# Fitting a minibinder to the cyclophilin cyp15

How does a small helical protein grip a surface where greasy and aromatic side chains lie among charged groups and exposed loop backbone? Covering nonpolar surface is favorable, but every polar group that loses its water needs some compensation. That is the problem posed by this site on the cyclophilin-type domain of peptidyl-prolyl cis-trans isomerase cyp15 from Rhizopus delemar.

Target sequence: LGTSAIIRTTSGDIHMRLFPDAAPKAVENFTTHAKNGYYDNLIFHRVIKGFMIQTGCPFGDGTGGESIWGDDFEDEFSREFRHDRPYTVSMANAGPNTNGSQFFITVAPTTWLDNKHSVFGRVTAGMDVVHSIESAKVDKTNKPLDDIKIINIDI

Starting binder, 75 residues: MTEYERLREQAEKLIEEAMAEGEVTLELIKNADYEELNEIIEAFIDKMEDEGFPEKIIQKLAMVIYELLLEMKEQ

Modelled complex:
Amino acid sequence: LGTSAIIRTTSGDIHMRLFPDAAPKAVENFTTHAKNGYYDNLIFHRVIKGFMIQTGCPFGDGTGGESIWGDDFEDEFSREFRHDRPYTVSMANAGPNTNGSQFFITVAPTTWLDNKHSVFGRVTAGMDVVHSIESAKVDKTNKPLDDIKIINIDI
Amino acid sequence: MTEYERLREQAEKLIEEAMAEGEVTLELIKNADYEELNEIIEAFIDKMEDEGFPEKIIQKLAMVIYELLLEMKEQ
């Protein structure tokens, strides 16, 4: 399993460290999808200033995304890696054990998400890119008015 | 009506009810730091749990409630 990734976006590059010991399935899912081009050209479809930026939906509306195994997979909670700081990378879900392909990057501490979302990484460079995306103008559903895309993800 | 629109209307009602009952105020929200915002959202989560909301629904509503708190803070 890889321990780092670069998300190359139309707003710039975001560098991150991955936590394969704490969240082995989430990391394998993310890195395998990245290598297979699953995330290529997907948008940041949900951006909430002061909270997080979210991506990884093949439909661009938050309703989609499959794991590399075709089924939802279990949560992986860590006592060590919490939503206790900005730039935390964590899995989106629709309730317990419903991880697919969507993930988000926080811009503030959001500890109320602990033990509900699997933390699998942390941004190590490109925080200015994260904030550029965070500052995008959005519609009523928090979707950026001008698409911001993942070009690809280097593992 | 989309699921997001339904969740947002329900979240608005929950916040309005809490404000009407004196459990939270606009002034508290506007002046809250991140720790206080986390305490406020945890109180909503606890209330939804006590009222028997399914966990999946609580998670979805909590996200939208938090979004609304941030909007109210910026007004």

Every complex described here is a computed model, and every binding outcome is a prediction rather than a measurement.

At the start, the binder's helix 4 runs from the target's loop around Gly95, past Trp112, to Phe51 and Ile48, while helix 3 meets the target's Pro109 and Trp112. Each step makes one or two replacements in the current lead, the best design so far, and is judged against it.

## Helix 4 and the edge of helix 1

Q: Would lysine in place of Glu67 likely compromise the binder's hold on the target?

A: Yes, the predicted hold is far weaker. On helix 4, Glu67 rests against the target's Ile48 and hydrogen-bonds to Asn142. Lysine keeps both contacts, but the binder's Met63 loses the target's Leu113, and its Gln59 sits less closely against Gly95. The reversed charge may be unwelcome near the target's Arg46 and Lys49. Glu67 stays.

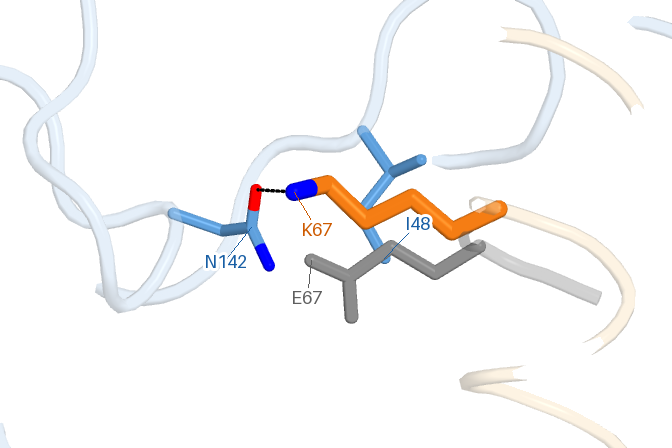
Lysine (orange, the new side chain) in place of Glu67 (gray, the old one), with the target's Ile48 and Asn142 in blue. In every panel, a dashed line is a polar contact in that particular model; some don't hold up in repeat predictions, and the text doesn't count them.

Q: If we put proline in place of Glu74, do we lose affinity?

A: No, predicted affinity is about the same. Glu74 only grazes the target's Lys49, and proline makes no lasting contact. Proline usually disrupts a helix, but at the very end of helix 4 there is probably little to disrupt. The replacement is not carried forward.

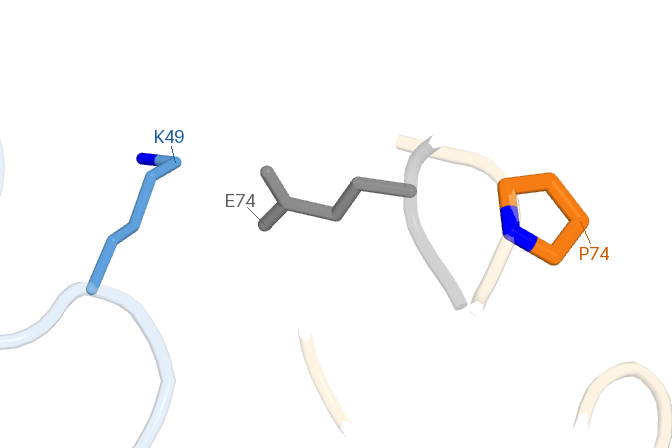
Proline in place of Glu74, with the target's Lys49.

Q: With valine in place of Met63, does the binder bind more or less avidly?

A: Less avidly, the prediction says. From the middle of helix 4, Met63 reaches the target's Phe51, Trp112, Leu113 and His117. The shorter valine reaches only Phe51 and Trp112, probably leaving this pocket underfilled. A new hydrogen bond from the binder's Asn38 to the target's Trp112 does not make up for it, and Met63 stays.

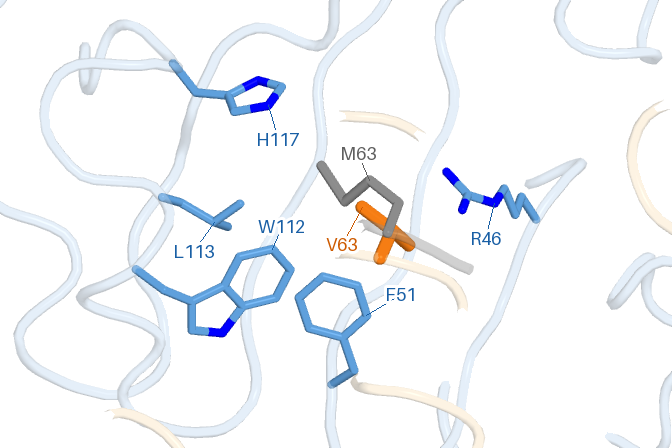
Valine in place of Met63, with the target's Phe51, Trp112, Leu113 and His117.

Q: Does glutamine in place of Tyr4 hurt or help binding?

A: It hurts predicted binding. Tyr4, on helix 1, brushes the target's Lys140, Thr141 and Asn142, whereas glutamine has no stable contact. The ring may offer useful cover for that loop, though such light contacts explain little. Tyr4 is kept.

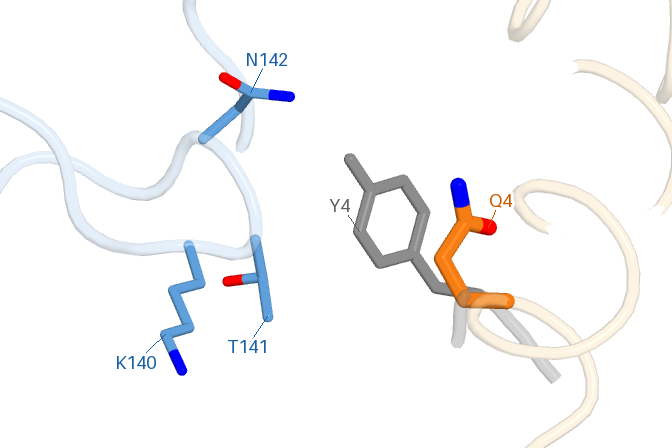
Glutamine in place of Tyr4, with the target's Lys140, Thr141 and Asn142.

Q: Would arginine in place of Leu70 likely loosen the binder's hold?

A: Yes, the expected loss is large. Leu70, late in helix 4, lies against the target's Phe51. With arginine the binder cannot be placed reliably, so its new contacts are unknown. Trading a compact hydrocarbon for a long, charged side chain plausibly spoils the fit. Leu70 remains.

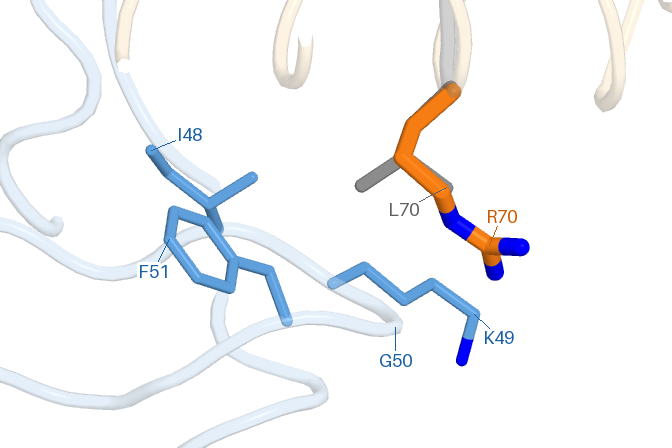
Arginine in place of Leu70, with the target's Ile48, Lys49, Gly50 and Phe51.

## Helix 3 and the margins of the site

Q: If we put isoleucine in place of Asn38 and valine in place of Ala62, do we lose affinity?

A: Yes, predicted affinity falls sharply. Asn38, on helix 3, skims the target from Pro109 to Trp112, and Ala62, on helix 4, sits against that same tryptophan. The modeled binder no longer has a dependable position. Either branched side chain might crowd the target's Trp112, but their effects cannot be separated. Both are dropped.

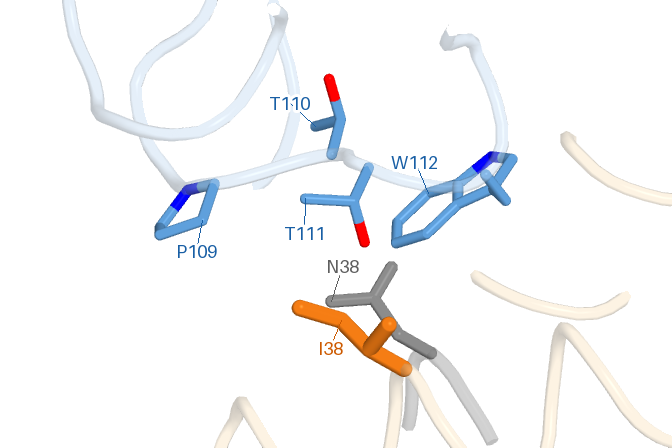
Isoleucine in place of Asn38, with the target's Pro109, Thr110, Thr111 and Trp112.

Q: With tyrosine in place of Glu42 and phenylalanine in place of Lys56, is binding more or less avid?

A: Apparently neither; modeled binding looks unchanged. On helix 3, Tyr42 keeps the glutamate's contact with the target's Trp112 and adds hydrogen bonds to Thr111 and the backbone of both. On helix 4, Phe56 only brushes the target's Ala94, where lysine rests, and the binder's Glu55 loses the target's Pro96. Gains and losses may cancel, and the current lead stands.

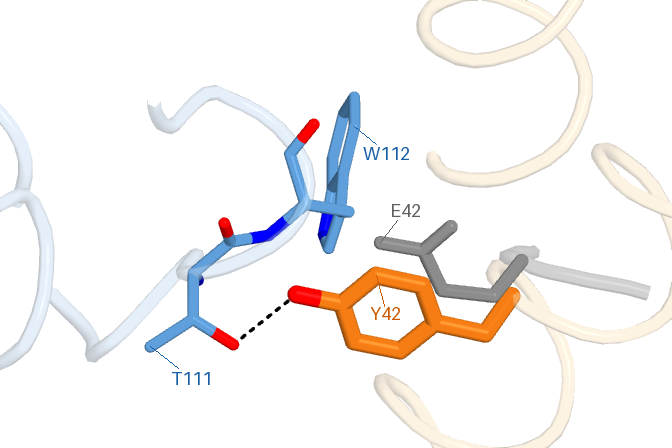
Tyrosine in place of Glu42, with the target's Thr111 and Trp112.

Q: Does glutamate in place of Tyr4 help or hurt?

A: It is predicted to hurt binding. Of the target loop that tyrosine skims, glutamate grazes only Thr141. Meanwhile the binder's Glu67 trades its hydrogen bond to the target's Asn142 for a salt bridge with Arg46. Two smaller polar residues have now fared worse here, which suggests that the ring matters. Tyr4 stays.

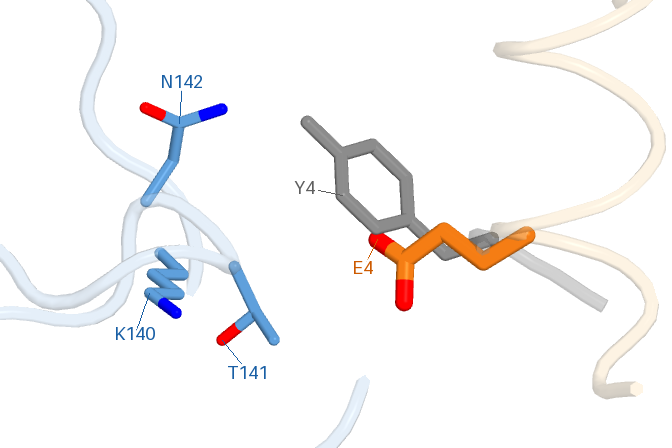
Glutamate in place of Tyr4, with the target's Lys140, Thr141 and Asn142.

## The target's loops and the helices facing them

Q: Would tyrosine in place of Gln59 likely compromise the hold?

A: Unlikely; the hold is predicted to tighten. Gln59, on helix 4, hydrogen-bonds to the backbone of the target's Gly95 and touches Lys116. Tyrosine gives up that bond but lies against Asn93, Gly95, Pro96 and Lys116, and a flat ring probably suits the open surface over a glycine.

Elsewhere, the binder's Glu5 gains a salt bridge with the target's Lys140, and its Asn38 settles against the target's Trp112 and bonds to the backbone there. The binder's Lys56 loosens from the target's Ala94. This design becomes the current lead.

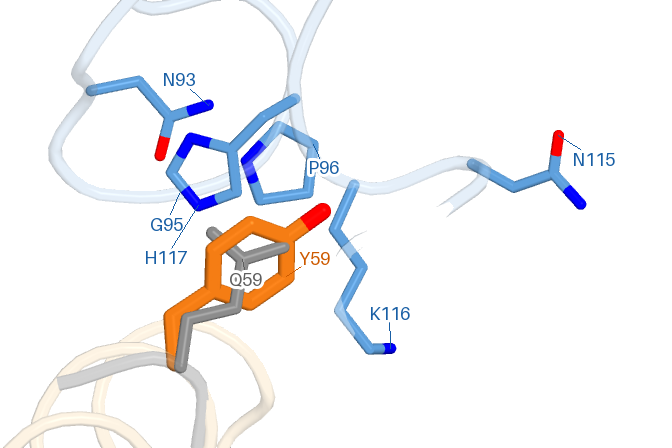
Tyrosine in place of Gln59, with the target's Asn93, Gly95, Pro96 and Lys116.

Q: If we put phenylalanine in place of Leu70, do we lose affinity?

A: Yes, computed affinity drops steeply. Leucine meets the target's Phe51, but the new ring lies against Lys49 and Gly50 instead. Farther off, the binder's Asn38 loses its bonds to the target's backbone, and its Tyr59 loses the target's Asn93. Although other polar contacts form, the larger residue seems to shift the binder unfavorably. Leu70 is retained.

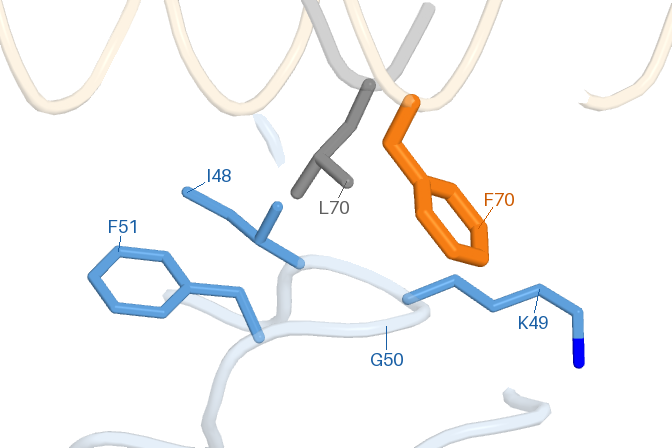
Phenylalanine in place of Leu70, with the target's Lys49, Gly50 and Phe51.

Q: With phenylalanine in place of Glu42 and valine in place of Ile45, does the binder bind more or less avidly?

A: Far less avidly, by prediction. Both sit on helix 3, where Glu42 leans on the target's Trp112 and Ile45 lightly touches Trp112 and Lys116. The new complex is too uncertain to reveal a cause. Tyrosine is tolerated at position 42 in an earlier pair, so ring size alone is a doubtful explanation. Neither replacement is kept.

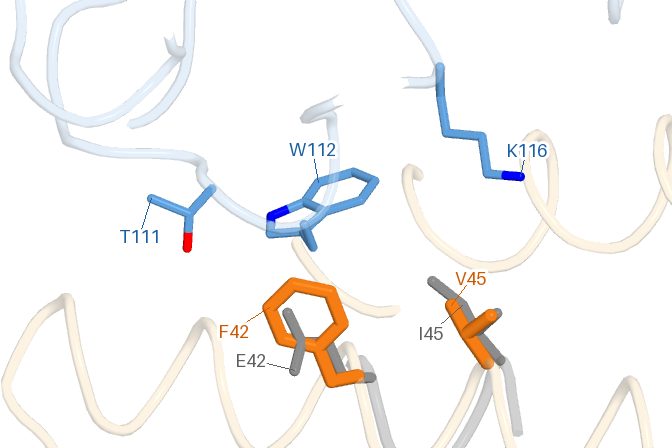
Phenylalanine in place of Glu42 and valine in place of Ile45, with the target's Thr111, Trp112 and Lys116.

Q: Does arginine in place of Lys56 hurt or help binding?

A: Neither, in the prediction. Both side chains are long and positive, and both merely skim the target's loop around Ala94 and Gly95. The salt bridge from the binder's Glu5 to the target's Lys140 disappears at no evident cost. The current lead keeps Lys56.

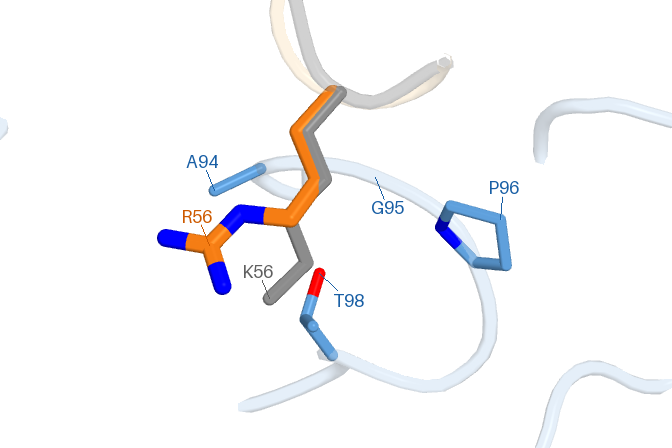
Arginine in place of Lys56, with the target's Ala94, Gly95, Pro96 and Thr98.

Q: Would arginine in place of Tyr59 likely weaken the hold?

A: Yes, the modeled hold weakens greatly. Arginine still lies along the target's Gly95, Pro96 and Lys116, and it hydrogen-bonds to Asn93 and the backbone of Gly95 and Lys116. However, the binder's Asn38 no longer nestles against the target's Trp112. The new bonds may not repay the cost of partly burying a positive charge beside a lysine. Tyr59 stays.

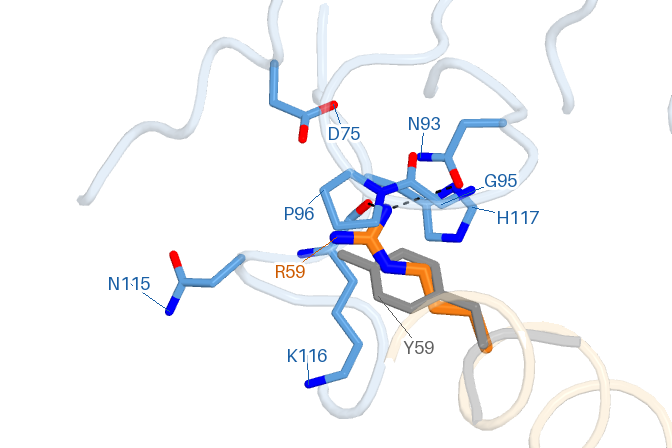
Arginine in place of Tyr59, with the target's Asn93, Gly95, Pro96 and Lys116.

## The target's Trp112 and the pocket beside it

Q: If we put tryptophan in place of Asn38 and valine in place of Tyr66, do we lose affinity?

A: Yes, predicted affinity falls a long way. Asn38 bonds to the backbone of the target's Thr111 and Trp112, while Tyr66, on helix 4, spans the target's Phe51 and Trp112. The altered binder finds no convincing placement. Extra bulk at position 38, shorter reach at 66, or both could be responsible. The pair is discarded.

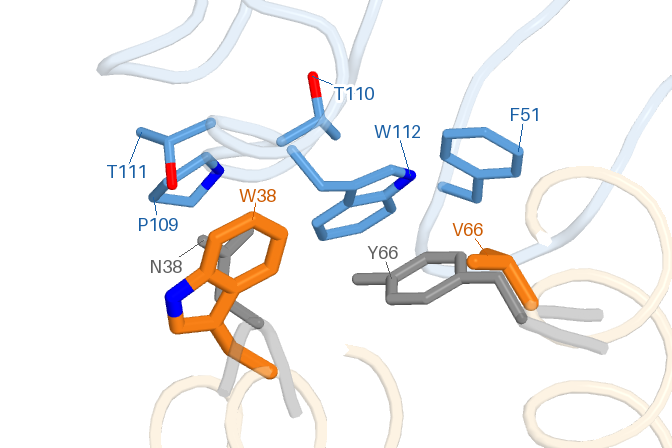
Tryptophan in place of Asn38 and valine in place of Tyr66, with the target's Phe51, Thr111 and Trp112.

Q: With phenylalanine in place of Met63 and methionine in place of Tyr66, is binding more or less avid?

A: More avid, the modeling suggests. Phe63 keeps methionine's contacts with the target's Phe51, Trp112, Leu113 and His117, and also reaches Arg46 and Phe104. Met66 covers the target's Phe51 and Trp112, as tyrosine does. The binder's Asn38 loses its bonds to the target's backbone but gains another to Trp112.

A fuller pocket is a plausible reason, consistent with the loss for valine at position 63, but neither replacement is tested alone. Both join Tyr59 in the current lead.

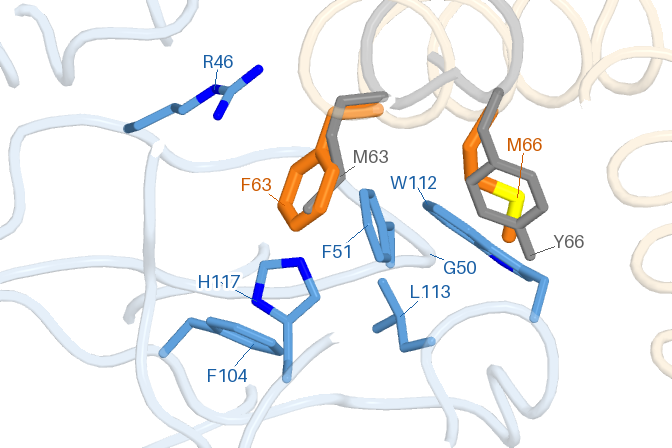
Phenylalanine in place of Met63 and methionine in place of Tyr66, with the target's Arg46, Phe51, Phe104, Trp112, Leu113 and His117.

Q: Do isoleucine in place of Asn38 and glutamine in place of Lys56 hurt or help?

A: They hurt predicted binding badly. Asn38 now touches the target's Thr110 and hydrogen-bonds to Thr111 and Trp112, while Lys56 rests on the target's Ala94. No trustworthy arrangement emerges after the change. Isoleucine's side chain cannot form those bonds, which makes it a suspect, though glutamine may contribute. Neither is adopted.

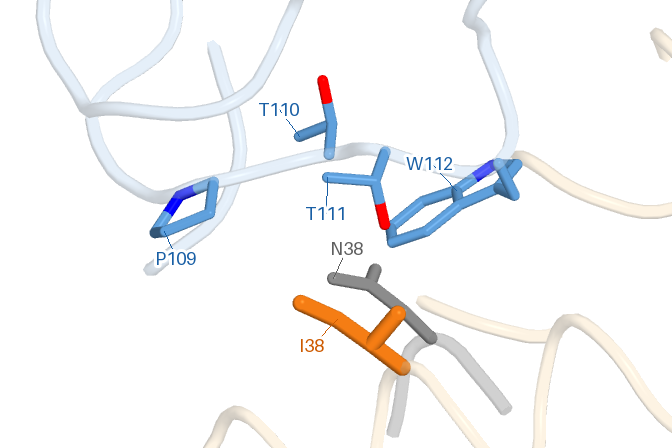
Isoleucine in place of Asn38, with the target's Pro109 through Trp112.

Q: Would glutamate in place of Leu28 and aspartate in place of Val64 likely compromise the hold?

A: Yes, severely, according to the prediction. Position 28, on helix 2, has no lasting target contact before or after. On helix 4, Val64 grazes the target's Arg46, and aspartate forms a salt bridge with it. These contacts do not explain the loss; perhaps swapping nonpolar residues for charges unsettles the binder's own fold. The current lead stands.

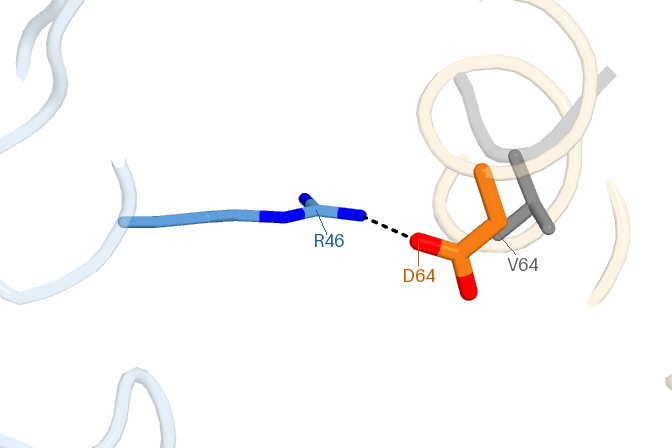
Aspartate in place of Val64, with the target's Arg46.

Q: If we put phenylalanine in place of Tyr34 and tyrosine in place of Asn38, do we lose affinity?

A: Yes, expected affinity is much lower. On helix 3, Tyr34 lies against the target's Pro109, and Asn38 bonds to the target's Thr111 and Trp112. The new binder's position is unresolved. Every pair that removes Asn38 has fared this way, which points toward a small polar residue there without proving the need. Both originals remain.

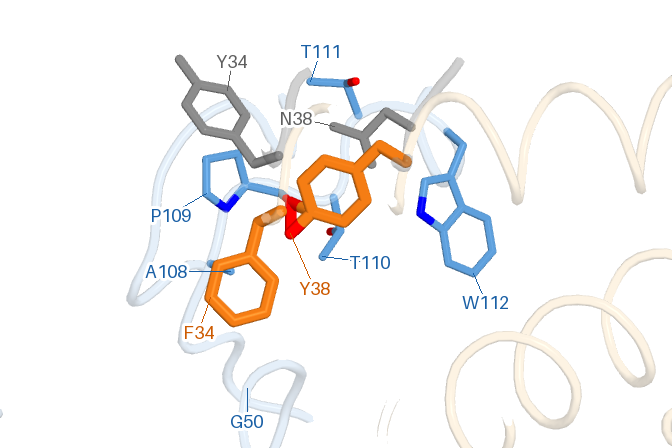
Tyrosine in place of Asn38 and phenylalanine in place of Tyr34, with the target's Ala108 through Trp112.

Q: With methionine in place of Ile41, does the binder bind more or less avidly?

A: Apparently neither; predicted binding is about the same. Either side chain reaches from helix 3 to the target's Trp112, so both nonpolar shapes seem adequate. The binder's Phe63 gains a contact with the target's Met52, to no clear benefit. Ile41 stays.

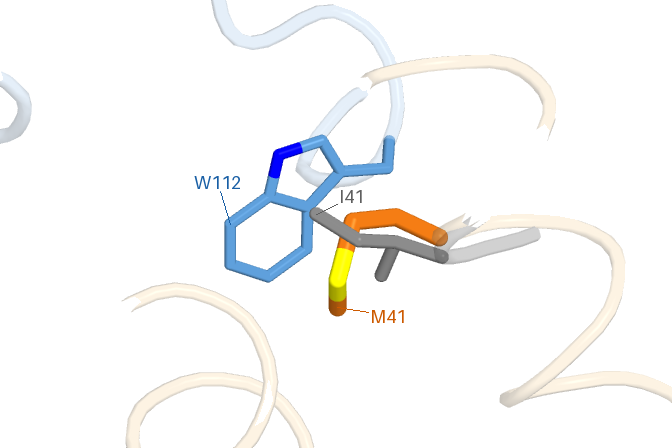
Methionine in place of Ile41, with the target's Trp112.

## The whole interface

The best design overall carries tyrosine in place of Gln59, phenylalanine in place of Met63 and methionine in place of Tyr66. Its predicted binding is far better than the starting binder's, and its interface is modeled with confidence.

Final sequence: MTEYERLREQAEKLIEEAMAEGEVTLELIKNADYEELNEIIEAFIDKMEDEGFPEKIIYKLAFVIMELLLEMKEQ

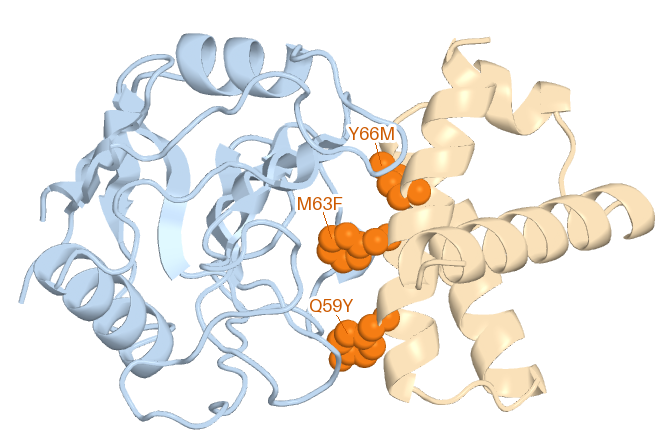
The final complex, with the target pale blue, the binder pale orange and the side chains that differ from the start as orange spheres.

The predictions favor a largely nonpolar face on helix 4. Tyrosine at binder position 59 covers the target's Gly95 and Pro96, and does better than glutamine or arginine despite their hydrogen bonds. Phenylalanine at 63, paired with methionine at 66, occupies the pocket lined by the target's Phe51, Phe104, Trp112 and Leu113. Farther along the binder, glutamate is preferred to lysine at 67, and leucine to arginine or phenylalanine at 70.

They also favor enclosing the target's Trp112, with a nonpolar residue at binder position 41 and, on the evidence of paired replacements only, a small hydrogen-bonding asparagine at 38. At the edges, the binder's Tyr4 is worth keeping, while positions 56 and 74 tolerate some change.

The predictions disfavor a short side chain at 63, positive charge at 59, 67 or 70, and probably bulky or greasy residues at 38. They also caution against trading the binder's nonpolar residues for charges, even when a salt bridge results.